The target is a HAD family phosphatase from an Acidimicrobiales bacterium. The site is a patch of helices, strands and loops, with histidine, lysine and arginine at one end and a cluster of acidic side chains at the other.

Target sequence: MITAAKPKAVVFDLGGVIVALGPATDIVGDRFRAEQEFWPRWLMSAAVRDFEGGRTTAAQFGERFVAEFELAMPGDELVERFRSWPQGLFEGAEALLTELARNDDLEIAALSNSNPLHWHEQRDAHKIRALFDRAFLSYELGVVKPDRAIFDAVTSALDVRPDEILFFDDNQLNVDGARAAGWTAVLAQGPGPCRAHLASLGLVTSDQGT

The starting design is a 64-residue minibinder with two helices: MTKDEKLEILEKAIQDLGQAKFNLSRLINSEGVSEEIKEKLEEILEEVKSTKDKFFEIHKELVK

Computed backbone of the complex, before any changes:
Amino acid sequence: MITAAKPKAVVFDLGGVIVALGPATDIVGDRFRAEQEFWPRWLMSAAVRDFEGGRTTAAQFGERFVAEFELAMPGDELVERFRSWPQGLFEGAEALLTELARNDDLEIAALSNSNPLHWHEQRDAHKIRALFDRAFLSYELGVVKPDRAIFDAVTSALDVRPDEILFFDDNQLNVDGARAAGWTAVLAQGPGPCRAHLASLGLVTSDQGT
Amino acid sequence: MTKDEKLEILEKAIQDLGQAKFNLSRLINSEGVSEEIKEKLEEILEEVKSTKDKFFEIHKELVK
């Protein structure tokens, strides 16, 4: 019988898993009327990848993003919309991470394609930062998910075997990248599916009243 | 020092205690550590956990 090994590290994506994001229309308005059209452009955006890879300033990001997406707003207005785009912790996220932290044998980390605006200034930033033992941020590492280099850097920093890492991300490309690096990775949107998986491992209780 | 700077220091302290907890657990569970040393490390681990919990509760109060 093949069973999953107990993890020594549990790693969470932030946006879409622990932290709620606003809709695309908060960033680009009516430029893209369907999320289906926006997200492929976002994922391929040089402006976004450079900013979240730590290669540009927020001002450069704003200017390059408005040009790349052909928006009729100034770059500094885009930056302000982007600054406020995260909506804070999902309901249940704080309780989940606090409960998980009671396990002595686990290190709890964030792994996020992120930037200084969000990490330091987003809604609930202080609460979010207090919930993790370590934070691995793309802009500090100089590489982004799903590139292999980011998973290798995190594995090295955690100093555990890759198969001892359990990762939750809401993006299938990131899950696939983590699996290719030898991690156990689970597609999860919001904290509910994370809790369900962790409860199946005996690491937290189920949703039924705790 | 601003409120935000004070909170960030506390957050760093909480994070450092979390890592200490994990490293102590790894040491306690390693081979070659005598039972006497394990007992001392377990007492220290409980103190780290208690201290981390206290800092977290203070942080919760300050963030409100």

All structures and outcomes here are computed rather than measured, with binding judged from modelled interfaces. Each step makes substitutions in the binder and is compared with the reference, the best design so far.

Is there any binding penalty from L to Y at position 7, F to L at position 22 and R to L at position 26?

Result: Yes, a large predicted penalty. In the reference, L7 rests against target H126, F22 nestles among target K8, D105, L106 and E107, and R26 pairs with target D159. The variant cannot be placed reliably, and no single substitution can be blamed.

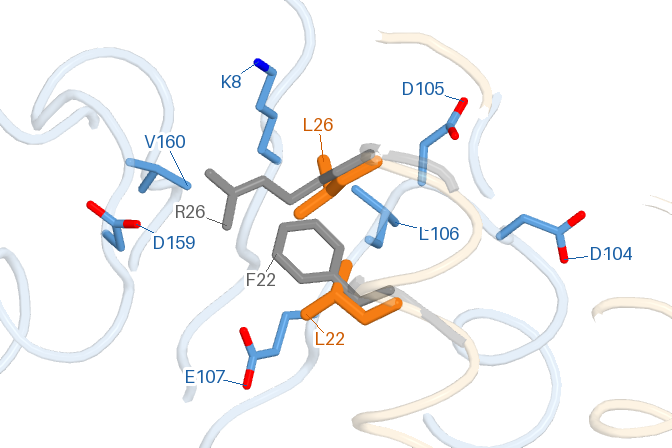
F to L at position 22 and R to L at position 26, overlaid on the reference pose, with old side chains gray, new ones orange and target residues, including K8, L106 and D159, blue. Each close-up shows one of several predicted models, with close polar atoms joined by dashes; some don't hold up in repeat predictions, and the text doesn't count them.

Does binding survive N to K at position 23 intact?

Result: Yes, and predicted binding improves greatly, making this the reference. Neither side chain keeps steady contact with the target. Elsewhere, binder Q19 settles against target D133, while binder R26 loses its salt bridge to target D159. Added positive charge may suit the acidic surroundings, but the contacts do not explain the gain.

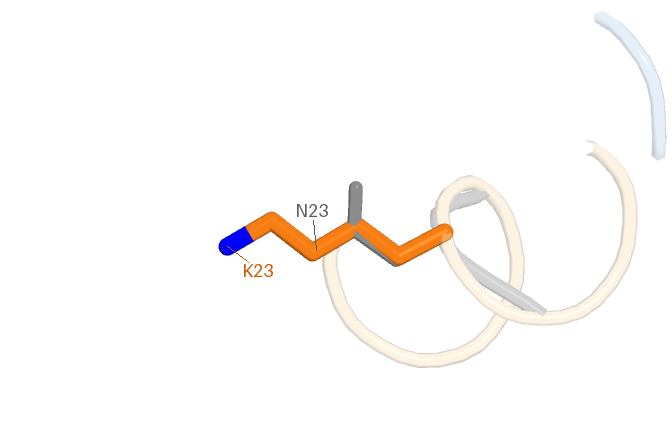
N to K at position 23, with no target residue close enough to draw.

Do Q to Y at position 15, K to G at position 21 and S to N at position 25 affect binding?

Result: They seem to: predicted binding weakens sharply. Q15 and K21 normally hydrogen-bond to the target backbone at R129 and A101, respectively, and S25 bonds to target D105. The variant has no dependable placement, leaving the individual effects unresolved.

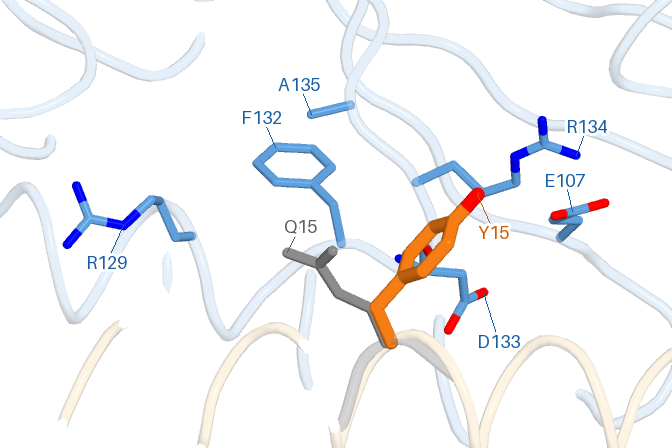
Q to Y at position 15, overlaid on the reference pose near target R129, F132 and D133.

Any binding penalty from Q to N at position 15?

Result: None; it's a predicted bonus, and N15 joins the reference. Glutamine touches target D133 and hydrogen-bonds to the backbone of target R129. Asparagine keeps that bond and adds the backbone of target F132, suggesting that the shorter amide fits this stretch better.

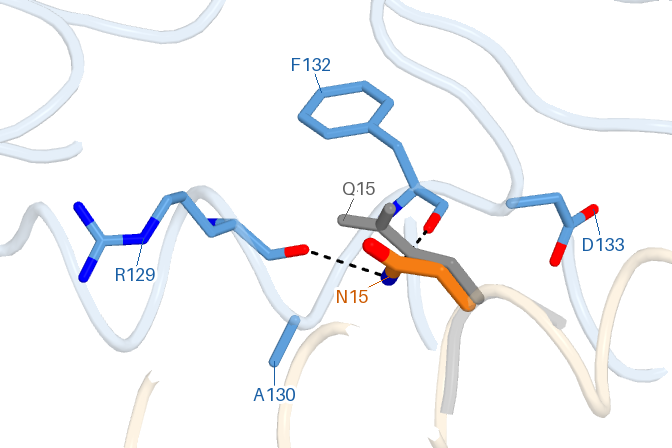
Q to N at position 15, beside target R129, F132 and D133.

Does binding come through S to L at position 25 intact?

Result: No, it is predicted to weaken greatly. Serine lies against target D104 and hydrogen-bonds to target D105, whereas leucine only grazes them. Binder Q19 and K21 also lose their bonds to the target backbone, losses that apparently outweigh new contacts from binder E8 and R26.

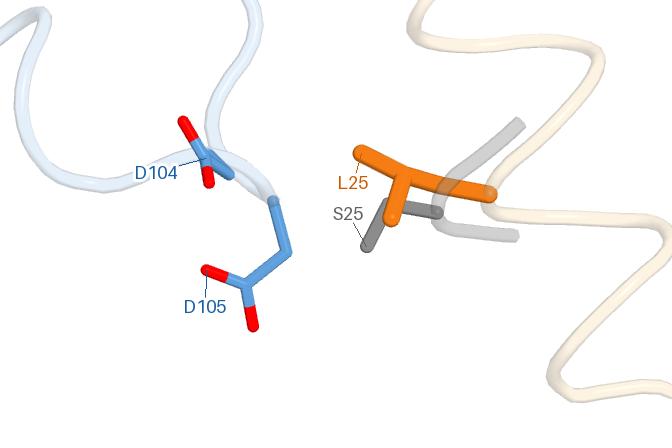
S to L at position 25, beside target D104 and D105.

Does E to Y at position 11 affect how the binder binds?

Result: It seems to: modelled binding falls steeply. Glutamate fits against target H126, R129 and A130, hydrogen-bonding to the histidine and forming a salt bridge with the arginine. With tyrosine, no convincing complex emerges, perhaps because a bulky neutral ring cannot reproduce that pairing.

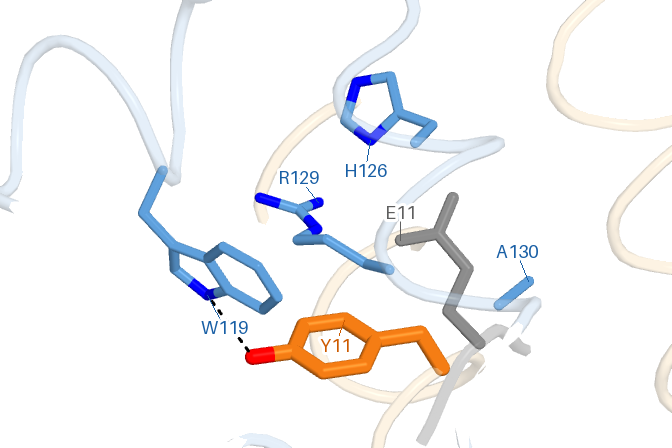
E to Y at position 11, with target W119, H126, R129 and A130.

Is there a binding cost to E to D at position 11?

Result: Yes, a heavy one in the prediction. Aspartate keeps the salt bridge to target R129, but hydrogen-bonds to target W119 instead of H126 and sits against the like-charged target E140. The binder shifts, and its D4 and L7 lose target H126. Reach appears to matter along with charge.

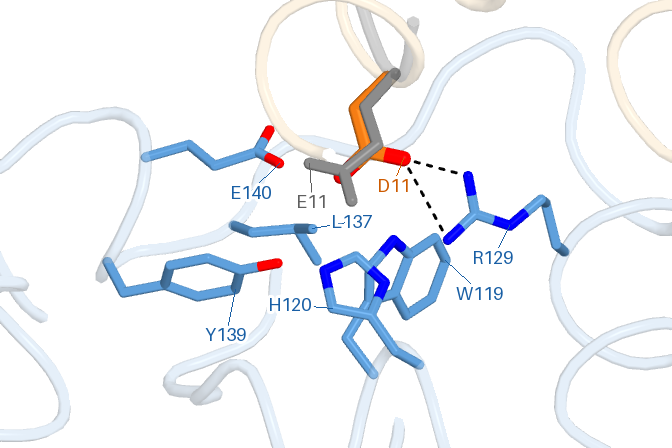
E to D at position 11, with the old binder overlaid on the new pose near target W119, R129 and E140.

Does binding survive D to N at position 4, E to Q at position 11 and R to H at position 26?

Result: No, predicted binding is far weaker. In the reference, D4 and E11 hydrogen-bond to target H126, and R26 to the backbone of target D159. The variant's position is uncertain. Removing the charge that pairs with target R129 may contribute, though this step cannot isolate it.

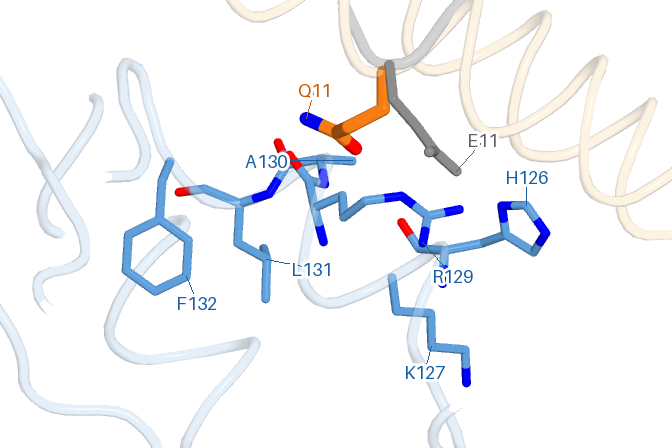
E to Q at position 11, overlaid on the reference pose near target H126, R129 and A130.

Do D to L at position 16, K to E at position 40 and V to L at position 63 change binding?

Result: They seem to: predicted binding improves, and all three enter the reference. Positions 16 and 40 have no lasting target contact before or after. Valine at 63 touches target K127, and the longer leucine also reaches target H126. That packing could help, but the credit belongs to the set.

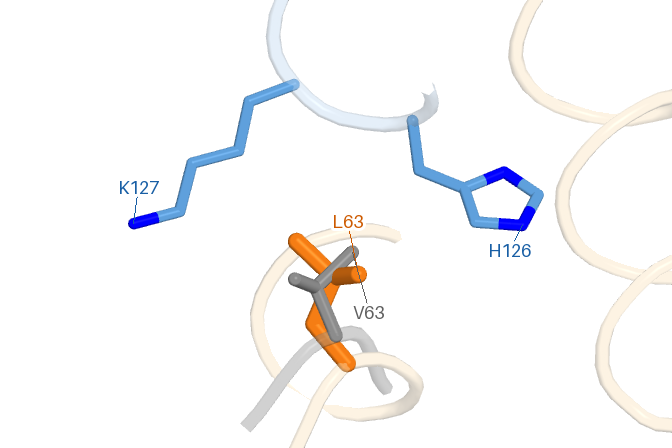
V to L at position 63, beside target H126 and K127.

Any binding penalty from K to L at position 21?

Result: Yes, a large one is predicted. Lysine lies along target D104 and hydrogen-bonds to the backbone of target A101. Leucine's side chain cannot make that bond and merely brushes D104. Binder S25 and N29 also lose their hydrogen bonds to target D105, so lysine may steady this whole region.

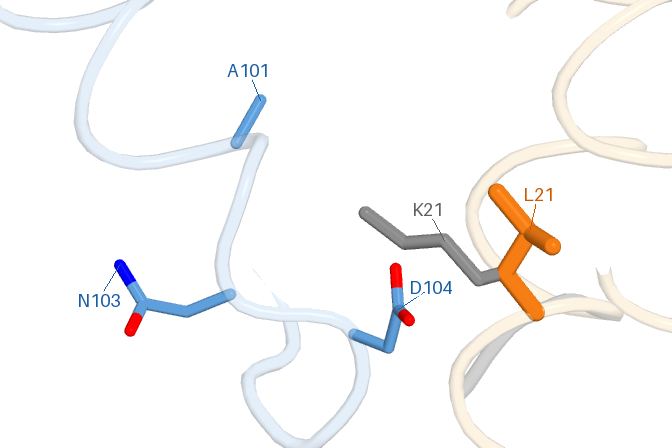
K to L at position 21, near target A101, N103 and D104.

Does binding stay intact with G to E at position 18?

Result: No, computed binding drops sharply. Glycine makes only glancing contact with target D133, and the glutamate variant finds no trustworthy pose. A side chain here probably crowds the interface, and a negative one could also repel the aspartate.

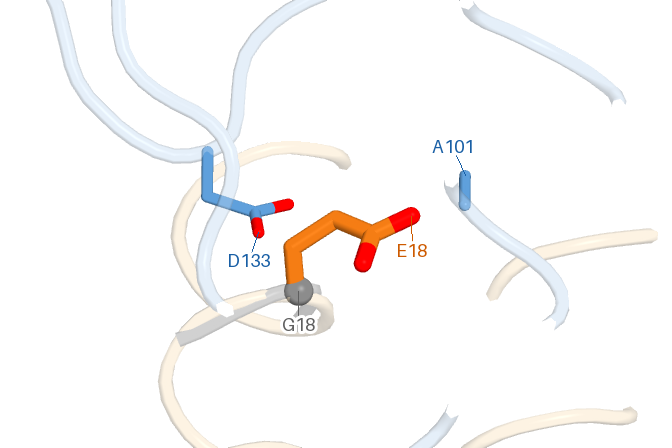
G to E at position 18, overlaid on the reference pose near target A101 and D133.

Does L to E at position 7 affect binding?

Result: It seems to: predicted binding weakens. Glutamate keeps leucine's contact with target H126 and even adds a hydrogen bond to it, but binder L63 loses touch with target K127. The new bond may not repay the loss of nonpolar packing.

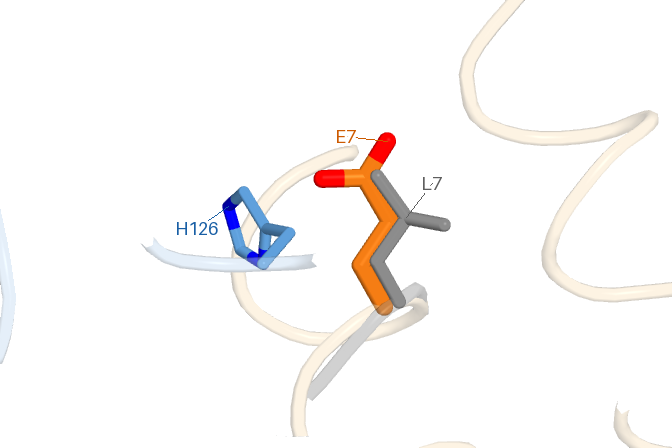
L to E at position 7, beside target H126.

Is there a binding penalty for K to R at position 60?

Result: None is predicted, and no bonus either, so the reference keeps lysine. Arginine forms a salt bridge with target E94, where lysine has no steady partner. Surface salt bridges often add little because water already accommodates both charges, which may apply here.

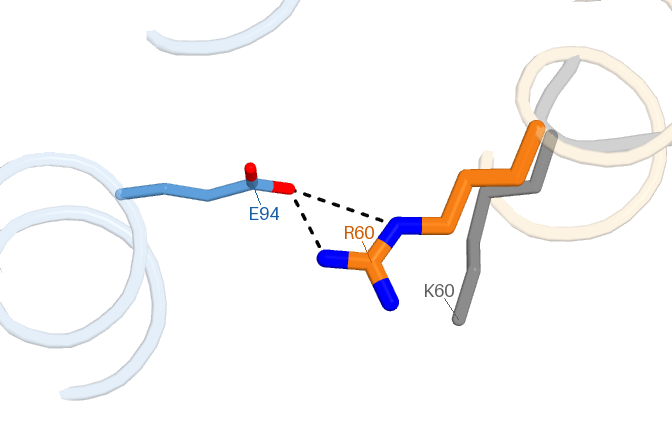
K to R at position 60, beside target E94.

Does binding survive A to I at position 13 intact?

Result: Yes, predicted binding is about the same, and the reference stands. Neither residue consistently touches the target, so the extra bulk probably has little bearing on the interface.

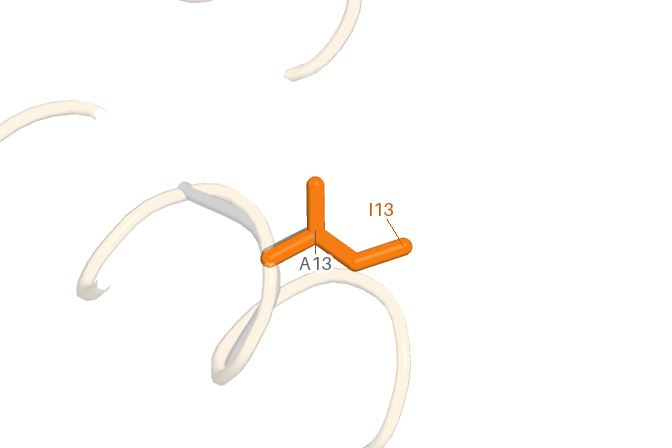
A to I at position 13, with no target residue near enough to show.

Do L to F at position 7, E to K at position 11 and F to W at position 22 alter binding?

Result: Apparently so: modelled binding is much weaker, with no reliable arrangement of the complex. Larger rings replace L7, which meets target H126, and F22, which meets target K8 and D105 through E107. Lysine reverses the charge that pairs with target R129. Repulsion and crowding are both plausible but cannot be separated.

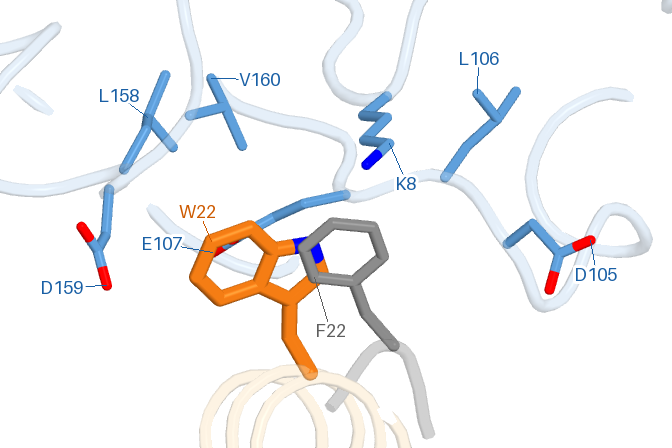
F to W at position 22, with target K8, D105, L106 and E107.

Any binding cost from S to W at position 25?

Result: None in the prediction, and no gain, so serine stays. Hydrogen bonds from binder positions 25 and 29 to target D105 disappear, but tryptophan lies against both target D104 and D105. Its broad ring may compensate in a way leucine does not, so size alone cannot explain this position.

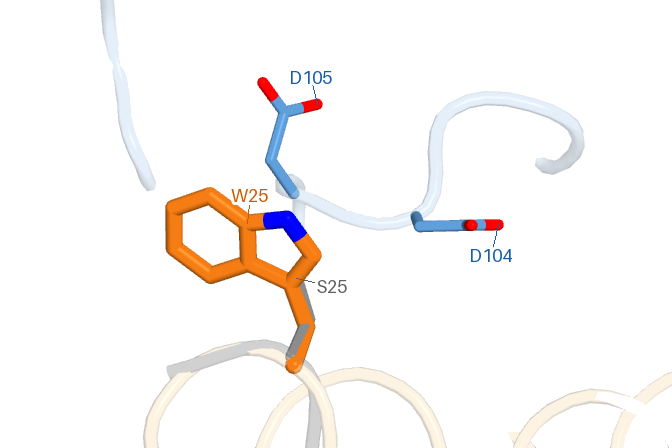
S to W at position 25, beside target D104 and D105.

Does binding hold up under G to N at position 18?

Result: No, it is predicted to weaken greatly. Asparagine turns glycine's faint contact with target D133 into packing and a hydrogen bond. However, binder N15 and Q19 lose their bonds to the target backbone at R129 and D133, respectively. As with glutamate, added bulk may prevent the helix from sitting close.

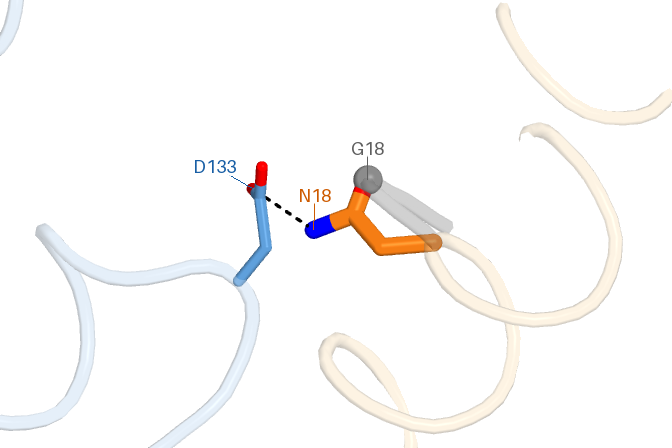
G to N at position 18, beside target D133.

Do L to E at position 7, K to M at position 21 and F to V at position 22 affect binding?

Result: They seem to: predicted binding is far weaker, and the binder cannot be positioned with confidence. Glutamate at 7, by target H126, is already unfavorable alone. Methionine cannot supply lysine's bond to target A101, and valine offers less surface than phenylalanine around target L106. Their separate shares are unknown.

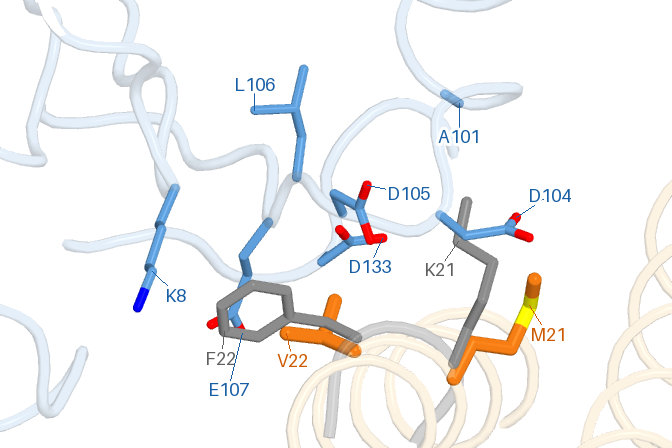
F to V at position 22 and K to M at position 21, overlaid on the reference pose near target K8, A101, D104 and L106.

The best design overall carries K23, N15, L16, E40 and L63. Its interface is modelled with confidence, and its predicted binding is far better than the starting design's.

Final sequence: MTKDEKLEILEKAINLLGQAKFKLSRLINSEGVSEEIKEELEEILEEVKSTKDKFFEIHKELLK

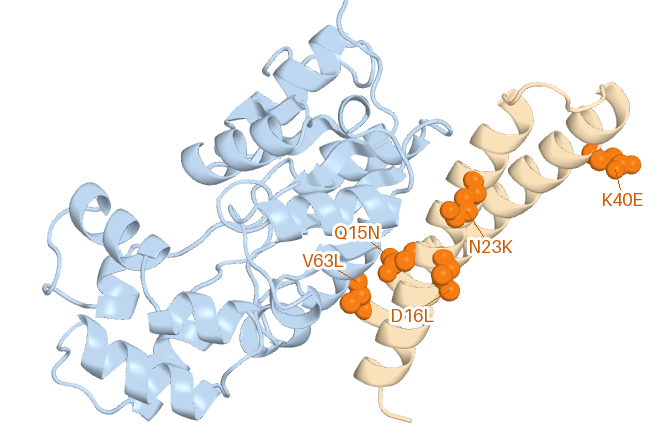
The final complex, with the target pale blue, the binder pale orange and side chains that differ from the start as orange spheres.

The predictions favor a binder whose first helix carries most of the interface. They call for glutamate at 11 to span target H126 and R129, leucine at 7 against that histidine, and asparagine at 15, glutamine at 19 and lysine at 21 to hydrogen-bond to the target backbone. Glycine at 18 appears to leave room for this close approach, and serine or tryptophan suits position 25. Phenylalanine at 22 packs broadly and seems worth keeping, though it is never changed alone.

Lysine at 23 is favored despite lacking a steady partner, and on the second helix, leucine at 63 is favored together with binder L16 and E40. The predictions argue against shortening or replacing the glutamate at 11, adding bulk at 18, an acid at 7, and leucine at 21 or 25. A new hydrogen bond is not expected to pay if it displaces those already made to this target's backbone.